Student: Which surface of the target, an M13-type metalloendopeptidase, does this minibinder cover?

Target sequence: MLETASFDDQGREVDADNRLRDWWTVDDSAQFKVRADVLSSQYSAMEPLPGLHIKGDVTLGENIADLGGVTIALEAYHRSLFGLAAPVLDGFSGDQRFFLGWAQVWREKRREDNLRQMITTDVHSPATARVNGVVRNMDPWYHGFTVQPDQALFLAPDKRVRIW

Starting binder: DKIKEFAYKIFLDFFAKFSGNPGLRKIFKKDFDSILSSFIGAMKLLYRLIKGDYFSEEDDEFFDKLYEFFRSKFEKIFQ

A model of the two together, with the target as the first chain:
Amino acid sequence: MLETASFDDQGREVDADNRLRDWWTVDDSAQFKVRADVLSSQYSAMEPLPGLHIKGDVTLGENIADLGGVTIALEAYHRSLFGLAAPVLDGFSGDQRFFLGWAQVWREKRREDNLRQMITTDVHSPATARVNGVVRNMDPWYHGFTVQPDQALFLAPDKRVRIW
Amino acid sequence: DKIKEFAYKIFLDFFAKFSGNPGLRKIFKKDFDSILSSFIGAMKLLYRLIKGDYFSEEDDEFFDKLYEFFRSKFEKIFQ
């Protein structure tokens, strides 16, 4: 398509090939794998329905993309503030509104999914696990909502995974 | 505009890490469309929070093109 060709011009195609080649020659895959395995175990411990656990090794790619994407999005949001505090709106701080926005994305999708099929045969995590599995690994979520150690989602700081 | 370039570069780094790790490569190959959609969802969240506004047709087209670009790259590597 003409619009697709404009986006995919030779500059981006060459840039992508160079960056992939550079990464593929670097051996830091072991550290990434360790962090990925911890995340897989966290999701496998979740039990969104009685007796049905998430298959963390099946959903791992999706869960890593969620955590990495949301982490980077929050960093970009903070940069957009240029060092200023975000306004408090309707009683919520900027960070609180960010995390509520993430939860709202998945609240709308839950009505379209078959939860049982997602857990037993599908590669997708259930919507509630996609929200909770991400935020419980993000220190700003703990600060933003004053999450206490006795709460069900609490992870000790050394158990929180930062993929990026 | 900077946000869009940011989205491209970050997913390219993610793509590289998954495709270059032998233990994760099989998951990436199997679930690519789901993975890419999840990333785009997160970036759309960021865009909505910063702009405080609905996406324009140009914004939607950018993310569609981003999807098509990385799907094409995926197909070249895994087919």

Tutor: A largely helical, nonpolar face, including the target's Leu60 to Ser80 stretch and the helix carrying Phe98 and Trp102. Every structure and binding outcome here is computed, and none is measured.

Student: How would D13E+I35V+L49A change the binder's engagement with the target?

Tutor: It strengthens predicted engagement. In a shifted pose, binder Ala49 keeps target Phe98 and trades Arg97 for Tyr77, while binder Val35 still meets target Gly61. Binder Glu13 approaches the like-charged target Asp17. Smaller side chains may seat the helix better, but no change is isolated. This becomes the parent sequence.

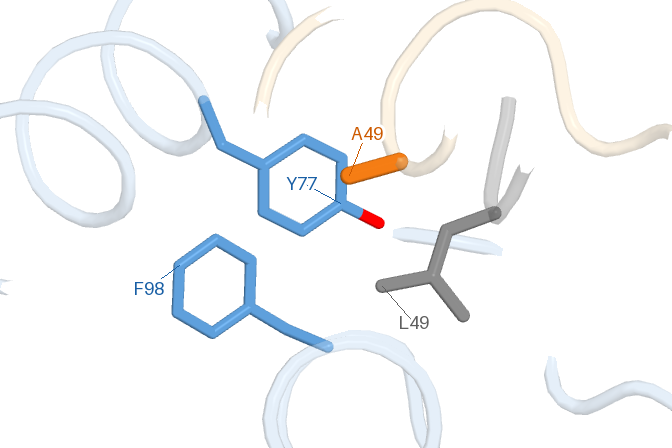
L49A near target Tyr77 and Phe98, with the old side chain gray, the new one orange and target residues blue. Throughout, dashed lines are the polar contacts of just the one model drawn; some don't hold up in repeat predictions, and the text doesn't count them.

Student: Does F11W strengthen or weaken the complex?

Tutor: It greatly weakens the predicted complex, leaving no reliable pose. Binder Phe11 lies against target Gly69 and Ala73, almost directly on the helix backbone, where the larger indole probably cannot fit.

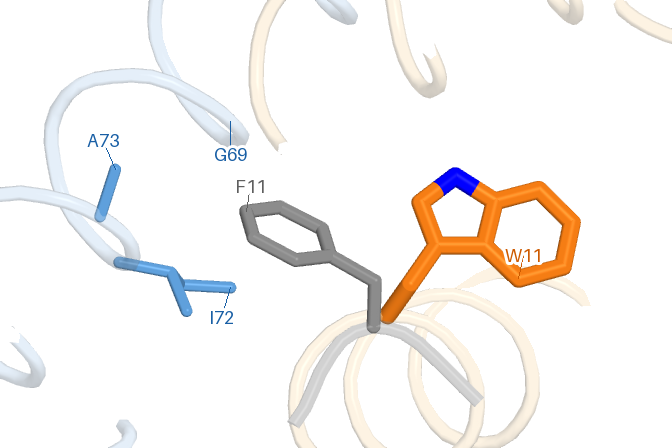
F11W beside target Gly69, Ile72 and Ala73.

Student: With L24M+L45F, does the binder become less sticky?

Tutor: Yes, it is predicted to be less sticky. Binder Met24 keeps target Phe32 but loses Ile64. Binder Phe45 leaves target Val70, Phe98 and Trp102 for Gln104 and Val105, keeping Gly101. The pose moves, perhaps because the ring cannot occupy leucine's niche.

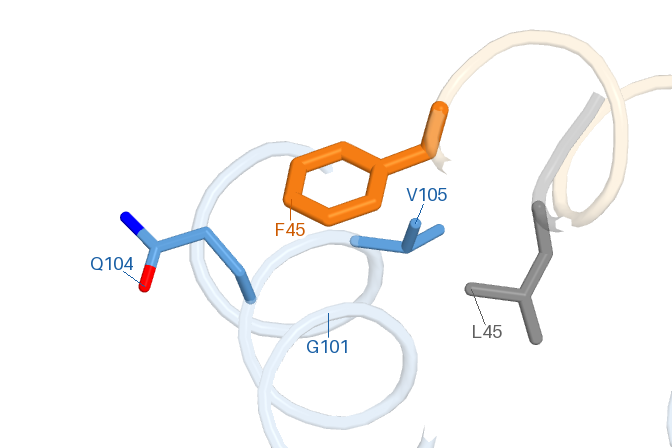
L45F with target Gly101, Gln104 and Val105.

Student: What verdict would you give F18Y+L46Y?

Tutor: Unfavourable; predicted binding goes down. As the binder shifts, its Tyr18 retains target Trp164 but loses Ile64 and Ala65, and its Tyr46 keeps target Ala76 and Tyr77 but loses Ala73. Either hydroxyl may be awkward against this nonpolar surface.

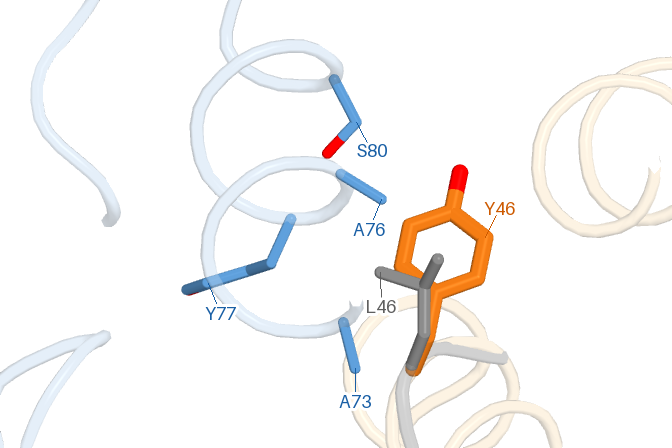
L46Y among target Ala73, Ala76, Tyr77 and Ser80.

Student: Would K2W+I10M likely compromise the binder's hold?

Tutor: Yes, the modelled hold loosens. Binder Trp2 reaches target Ser80, where lysine had no steady partner, and binder position 10 moves from target Ala76 to Ile72. The pose changes and binder Phe14 loses target Gly69, so the additions may cost packing elsewhere.

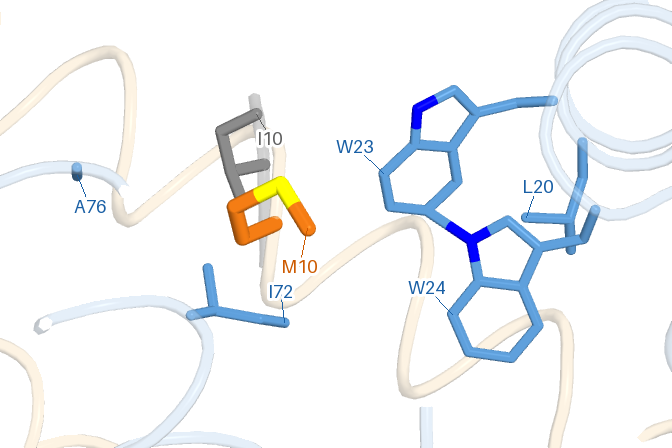
I10M with target Ile72 and Ala76.

Student: How would L45F alone change engagement?

Tutor: It sharply weakens predicted engagement, and no dependable pose emerges. Binder Leu45 nestles among target Val70, Phe98, Gly101 and Trp102. Phenylalanine is also hydrophobic, so its rigid bulk is the likely problem.

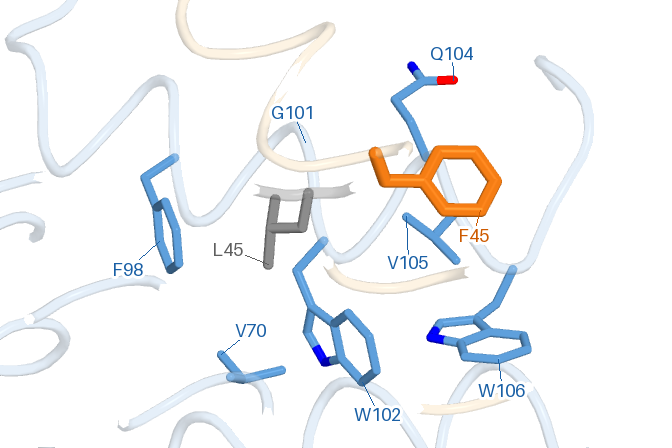
L45F amid target Val70, Phe98, Gly101 and Trp102.

Student: Does G41N strengthen or weaken the complex?

Tutor: It strengthens the predicted complex. Binder Gly41 only grazes target Val105, whereas asparagine rests against it. The side chain plausibly fills a gap, and replacing glycine may also steady the helix. Asn41 joins the parent sequence.

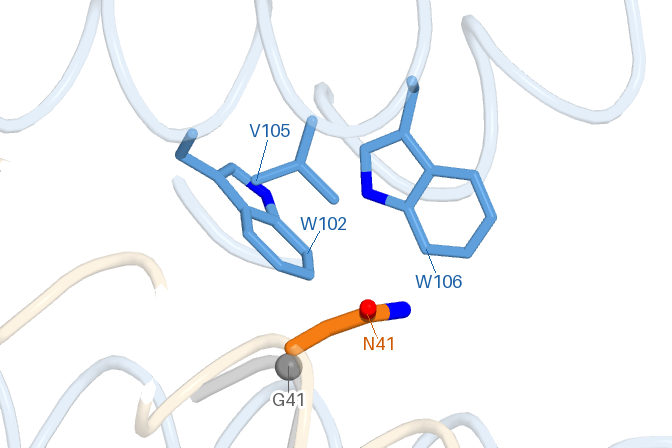
G41N near target Trp102, Val105 and Trp106.

Student: Is the binder less sticky with K17I+G23L+I27Y?

Tutor: Yes, far less sticky in the prediction. Binder Ile17 settles against target Trp24, and binder Leu23 against target Phe32. Binder Tyr27 adds target Leu60 and Ile64 to Phe32 and Gly61. The pose shifts, but these added contacts don't explain the loss.

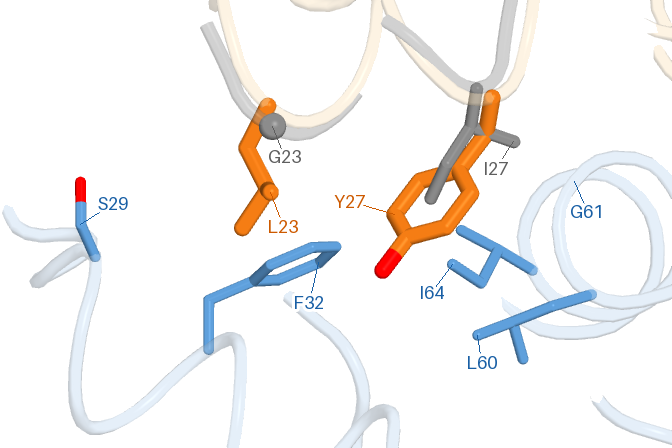
I27Y and G23L near target Phe32, Leu60, Gly61 and Ile64.

Student: What is your verdict on F6L?

Tutor: Unfavourable; computed binding goes down. Binder Phe6 rests on target Ala76, which leucine only brushes. Binder Ile10 and Phe15 pick up target Ile72 and Phe7 respectively, but apparently cannot make up for the ring's broad surface.

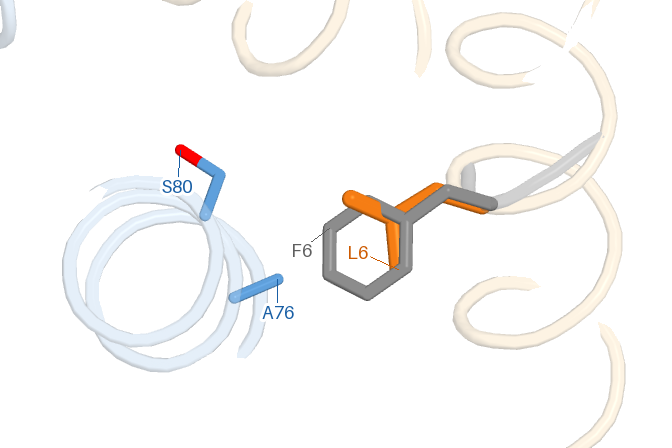
F6L beside target Ala76 and Ser80.

Student: Would N21D+A42I compromise the hold?

Tutor: Yes, severely in the prediction, with no convincing pose left. In the parent sequence, Asn21 touches target Trp24 and Ala42 sits on target Gly69. A branched side chain could crowd that close helix approach, or a charge could sit poorly beside the indole.

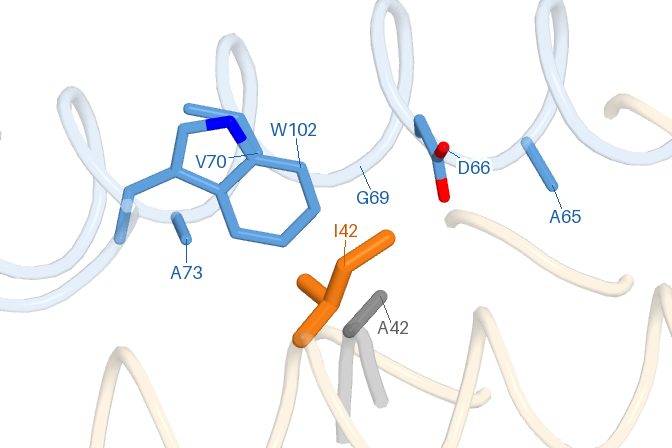
A42I facing target Ala65, Gly69, Val70 and Ala73.

Student: How would N41P+L45F+I50V change engagement?

Tutor: Predicted engagement falls steeply, and the pose is uncertain. The replaced residues meet target Val105, the Phe98 niche and Ser80, respectively. L45F is already damaging alone, and proline may additionally disrupt the binder's third helix.

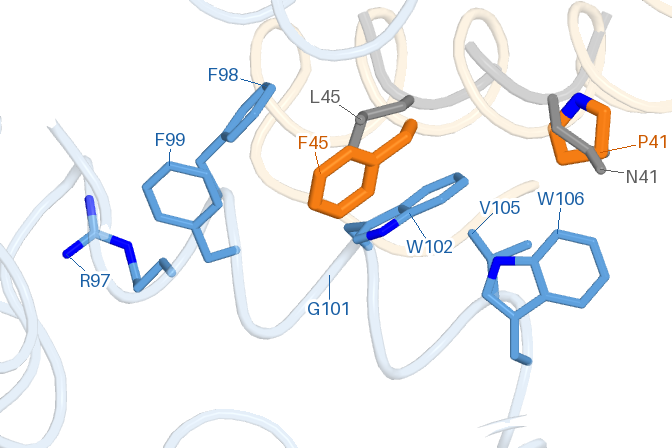
L45F and N41P near target Phe98, Gly101, Trp102 and Val105.

Student: Does K17Q+L24R strengthen or weaken the complex?

Tutor: It weakens the modelled complex greatly, giving no trustworthy pose. Binder Lys17 only skims target Leu20 and Trp24, but binder Leu24 lies against target Phe32 and Ile64. Putting a charge in that oily patch is the likelier cause, though it isn't isolated.

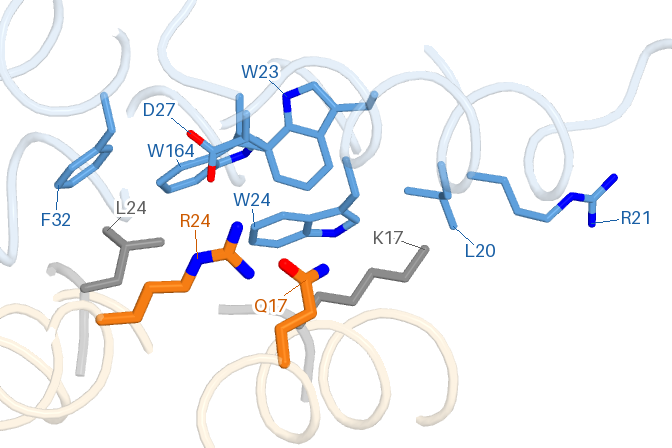
L24R and K17Q near target Leu20, Trp24 and Phe32.

Student: With F39L+K65E, does the binder become less sticky?

Tutor: No, it is predicted to become stickier. Binder Leu39 meets target Ala65 just as phenylalanine does, and binder position 65 has no steady partner either way. The contacts leave the gain unexplained. Both changes enter the parent sequence.

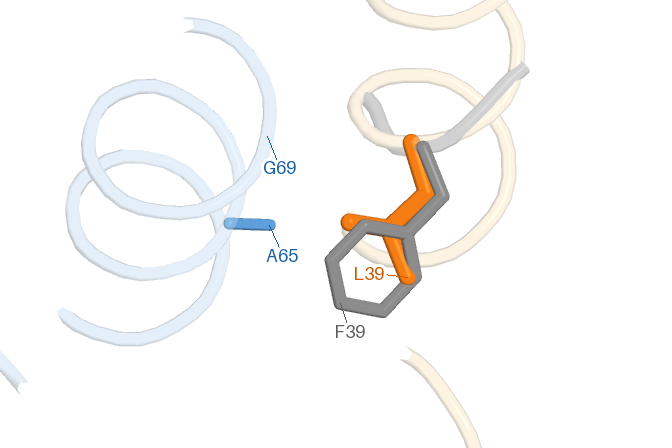
F39L beside target Ala65 and Gly69.

Student: What verdict would you give G23H+L45A?

Tutor: Very unfavourable; predicted binding drops a long way. Binder His23 presses on target Phe32, which glycine hardly touches. Binder Ala45 keeps target Phe98 and Trp102 but loses Val70 and Gly101. The binder shifts, its Leu46 leaving target Ala73 and its Glu13 nearing target Glu75. Either change, or their combination, could be responsible.

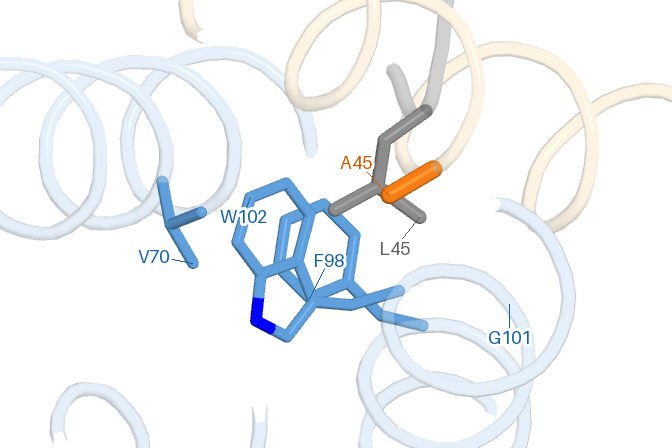
L45A with target Val70, Phe98, Gly101 and Trp102.

Student: Would F6L compromise the hold of the current parent sequence?

Tutor: Yes, the predicted loss is large this time. Binder Leu6 makes only glancing contact with target Ala76 and Ser80. Binder Ile10 gains target Ile72 and binder Phe28 gains target Gly61, yet the ring again seems hard to replace.

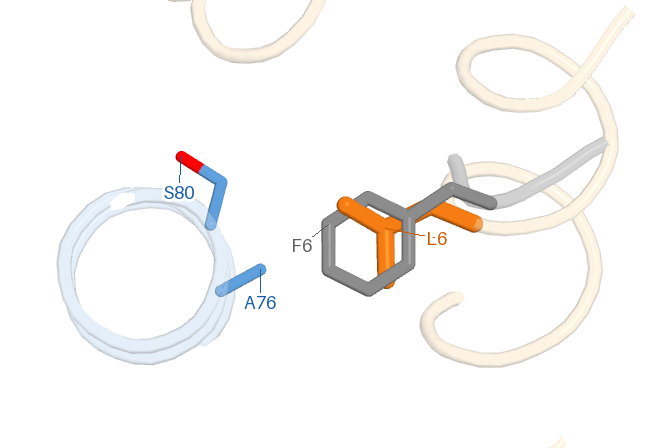
F6L with target Ala76 and Ser80.

Student: How would L45Q+L46F change engagement?

Tutor: It weakens predicted engagement drastically. In an altered pose, binder Gln45 loses target Val70 but hydrogen-bonds to the backbone of Phe98 and Trp102. Binder Phe46 keeps target Ala73, Ala76 and Tyr77. The bonds may not repay burying an amide, or the ring may be too bulky.

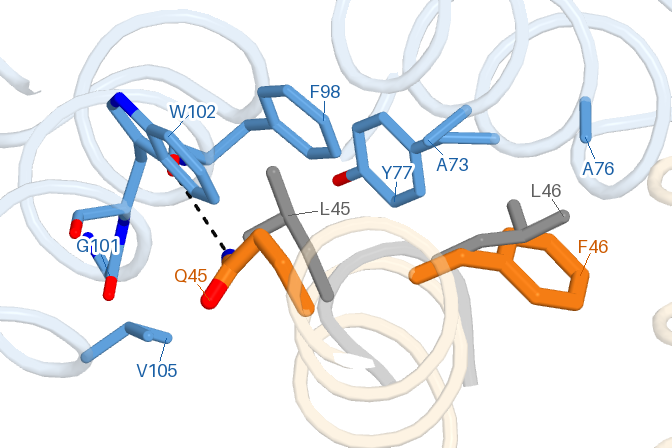
L45Q and L46F near target Ala73, Tyr77, Phe98 and Trp102.

Student: Does F6L+G20F strengthen or weaken the complex?

Tutor: It weakens the computed complex by a wide margin. Binder Leu6 does reach target Ala76 here, and binder Phe20 lies on target Trp24, which glycine only grazes. Merely touching Ala76 seems no substitute for the ring, and losing glycine could also strain the binder's loop.

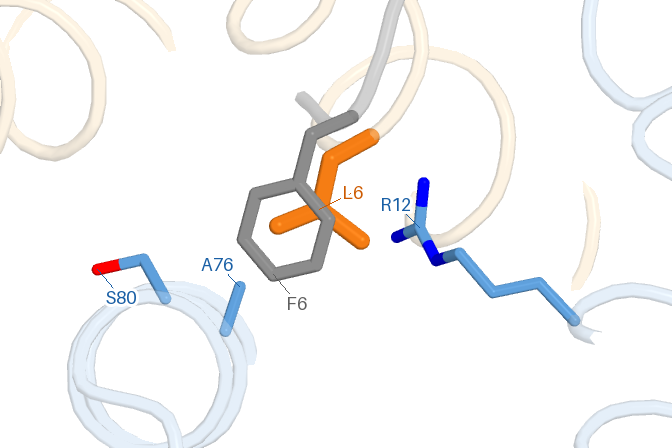
F6L with target Arg12, Ala76 and Ser80.

Student: Does I10A+L45A make the binder less sticky?

Tutor: No, it is predicted to be stickier, and it becomes the parent sequence. Binder Ala10 only brushes target Ile72 and Ala76, while binder Ala45 keeps target Phe98 and Trp102. The pose shifts, carrying binder Phe6 from target Ala76 to Arg79, Ser80 and Phe82. Trimming both sites may let the helices settle together. Since L45A fares badly with G23H, its effect appears to depend on the accompanying change.

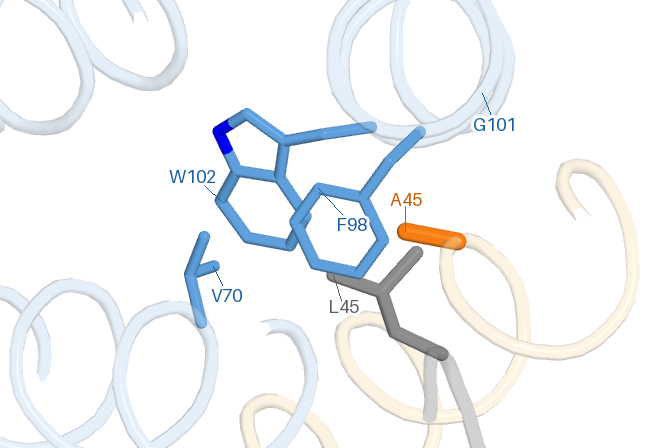
L45A among target Val70, Phe98, Gly101 and Trp102.

Student: Which design comes out best overall?

Tutor: That last variant, which carries I10A+D13E+I35V+F39L+G41N+L45A+L49A+K65E. It has a confidently modelled interface and is predicted to bind far better than the start.

Final binder: DKIKEFAYKAFLEFFAKFSGNPGLRKIFKKDFDSVLSSLINAMKALYRAIKGDYFSEEDDEFFDELYEFFRSKFEKIFQ

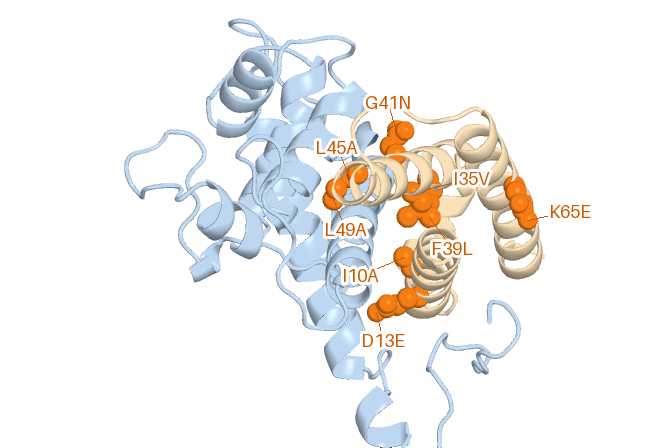
The final complex, with the target pale blue, the binder pale orange and side chains that differ from the start as orange spheres.

Student: What does this target want from a binder?

Tutor: The predictions favor compact side chains along the binder's third helix: Ala42 on target Gly69 and Val70, Ala45 and Ala49 by target Phe98, and Leu46 on target Ala76 and Tyr77. Ala45 is favored in company with Ala10. Binder Asn41 covers target Trp102 and Val105.

Around these, they favor keeping binder Phe6 by target Phe82, binder Phe14 over target Gly68 and Gly69, and nonpolar binder Leu24 against target Phe32 and Ile64. In the final model, binder Ser38 hydrogen-bonds to target Asp66 and Arg130, and binder Glu13 forms a salt bridge with target Arg79, despite nearby Glu75.

The clearest things to avoid in the binder are leucine at 6, tryptophan at 11 and phenylalanine at 45. Combined changes also caution against bulk at 23, 42 and 46, charge at 24 and proline at 41. On this surface, the predictions tend to favor a close fit over added bulk.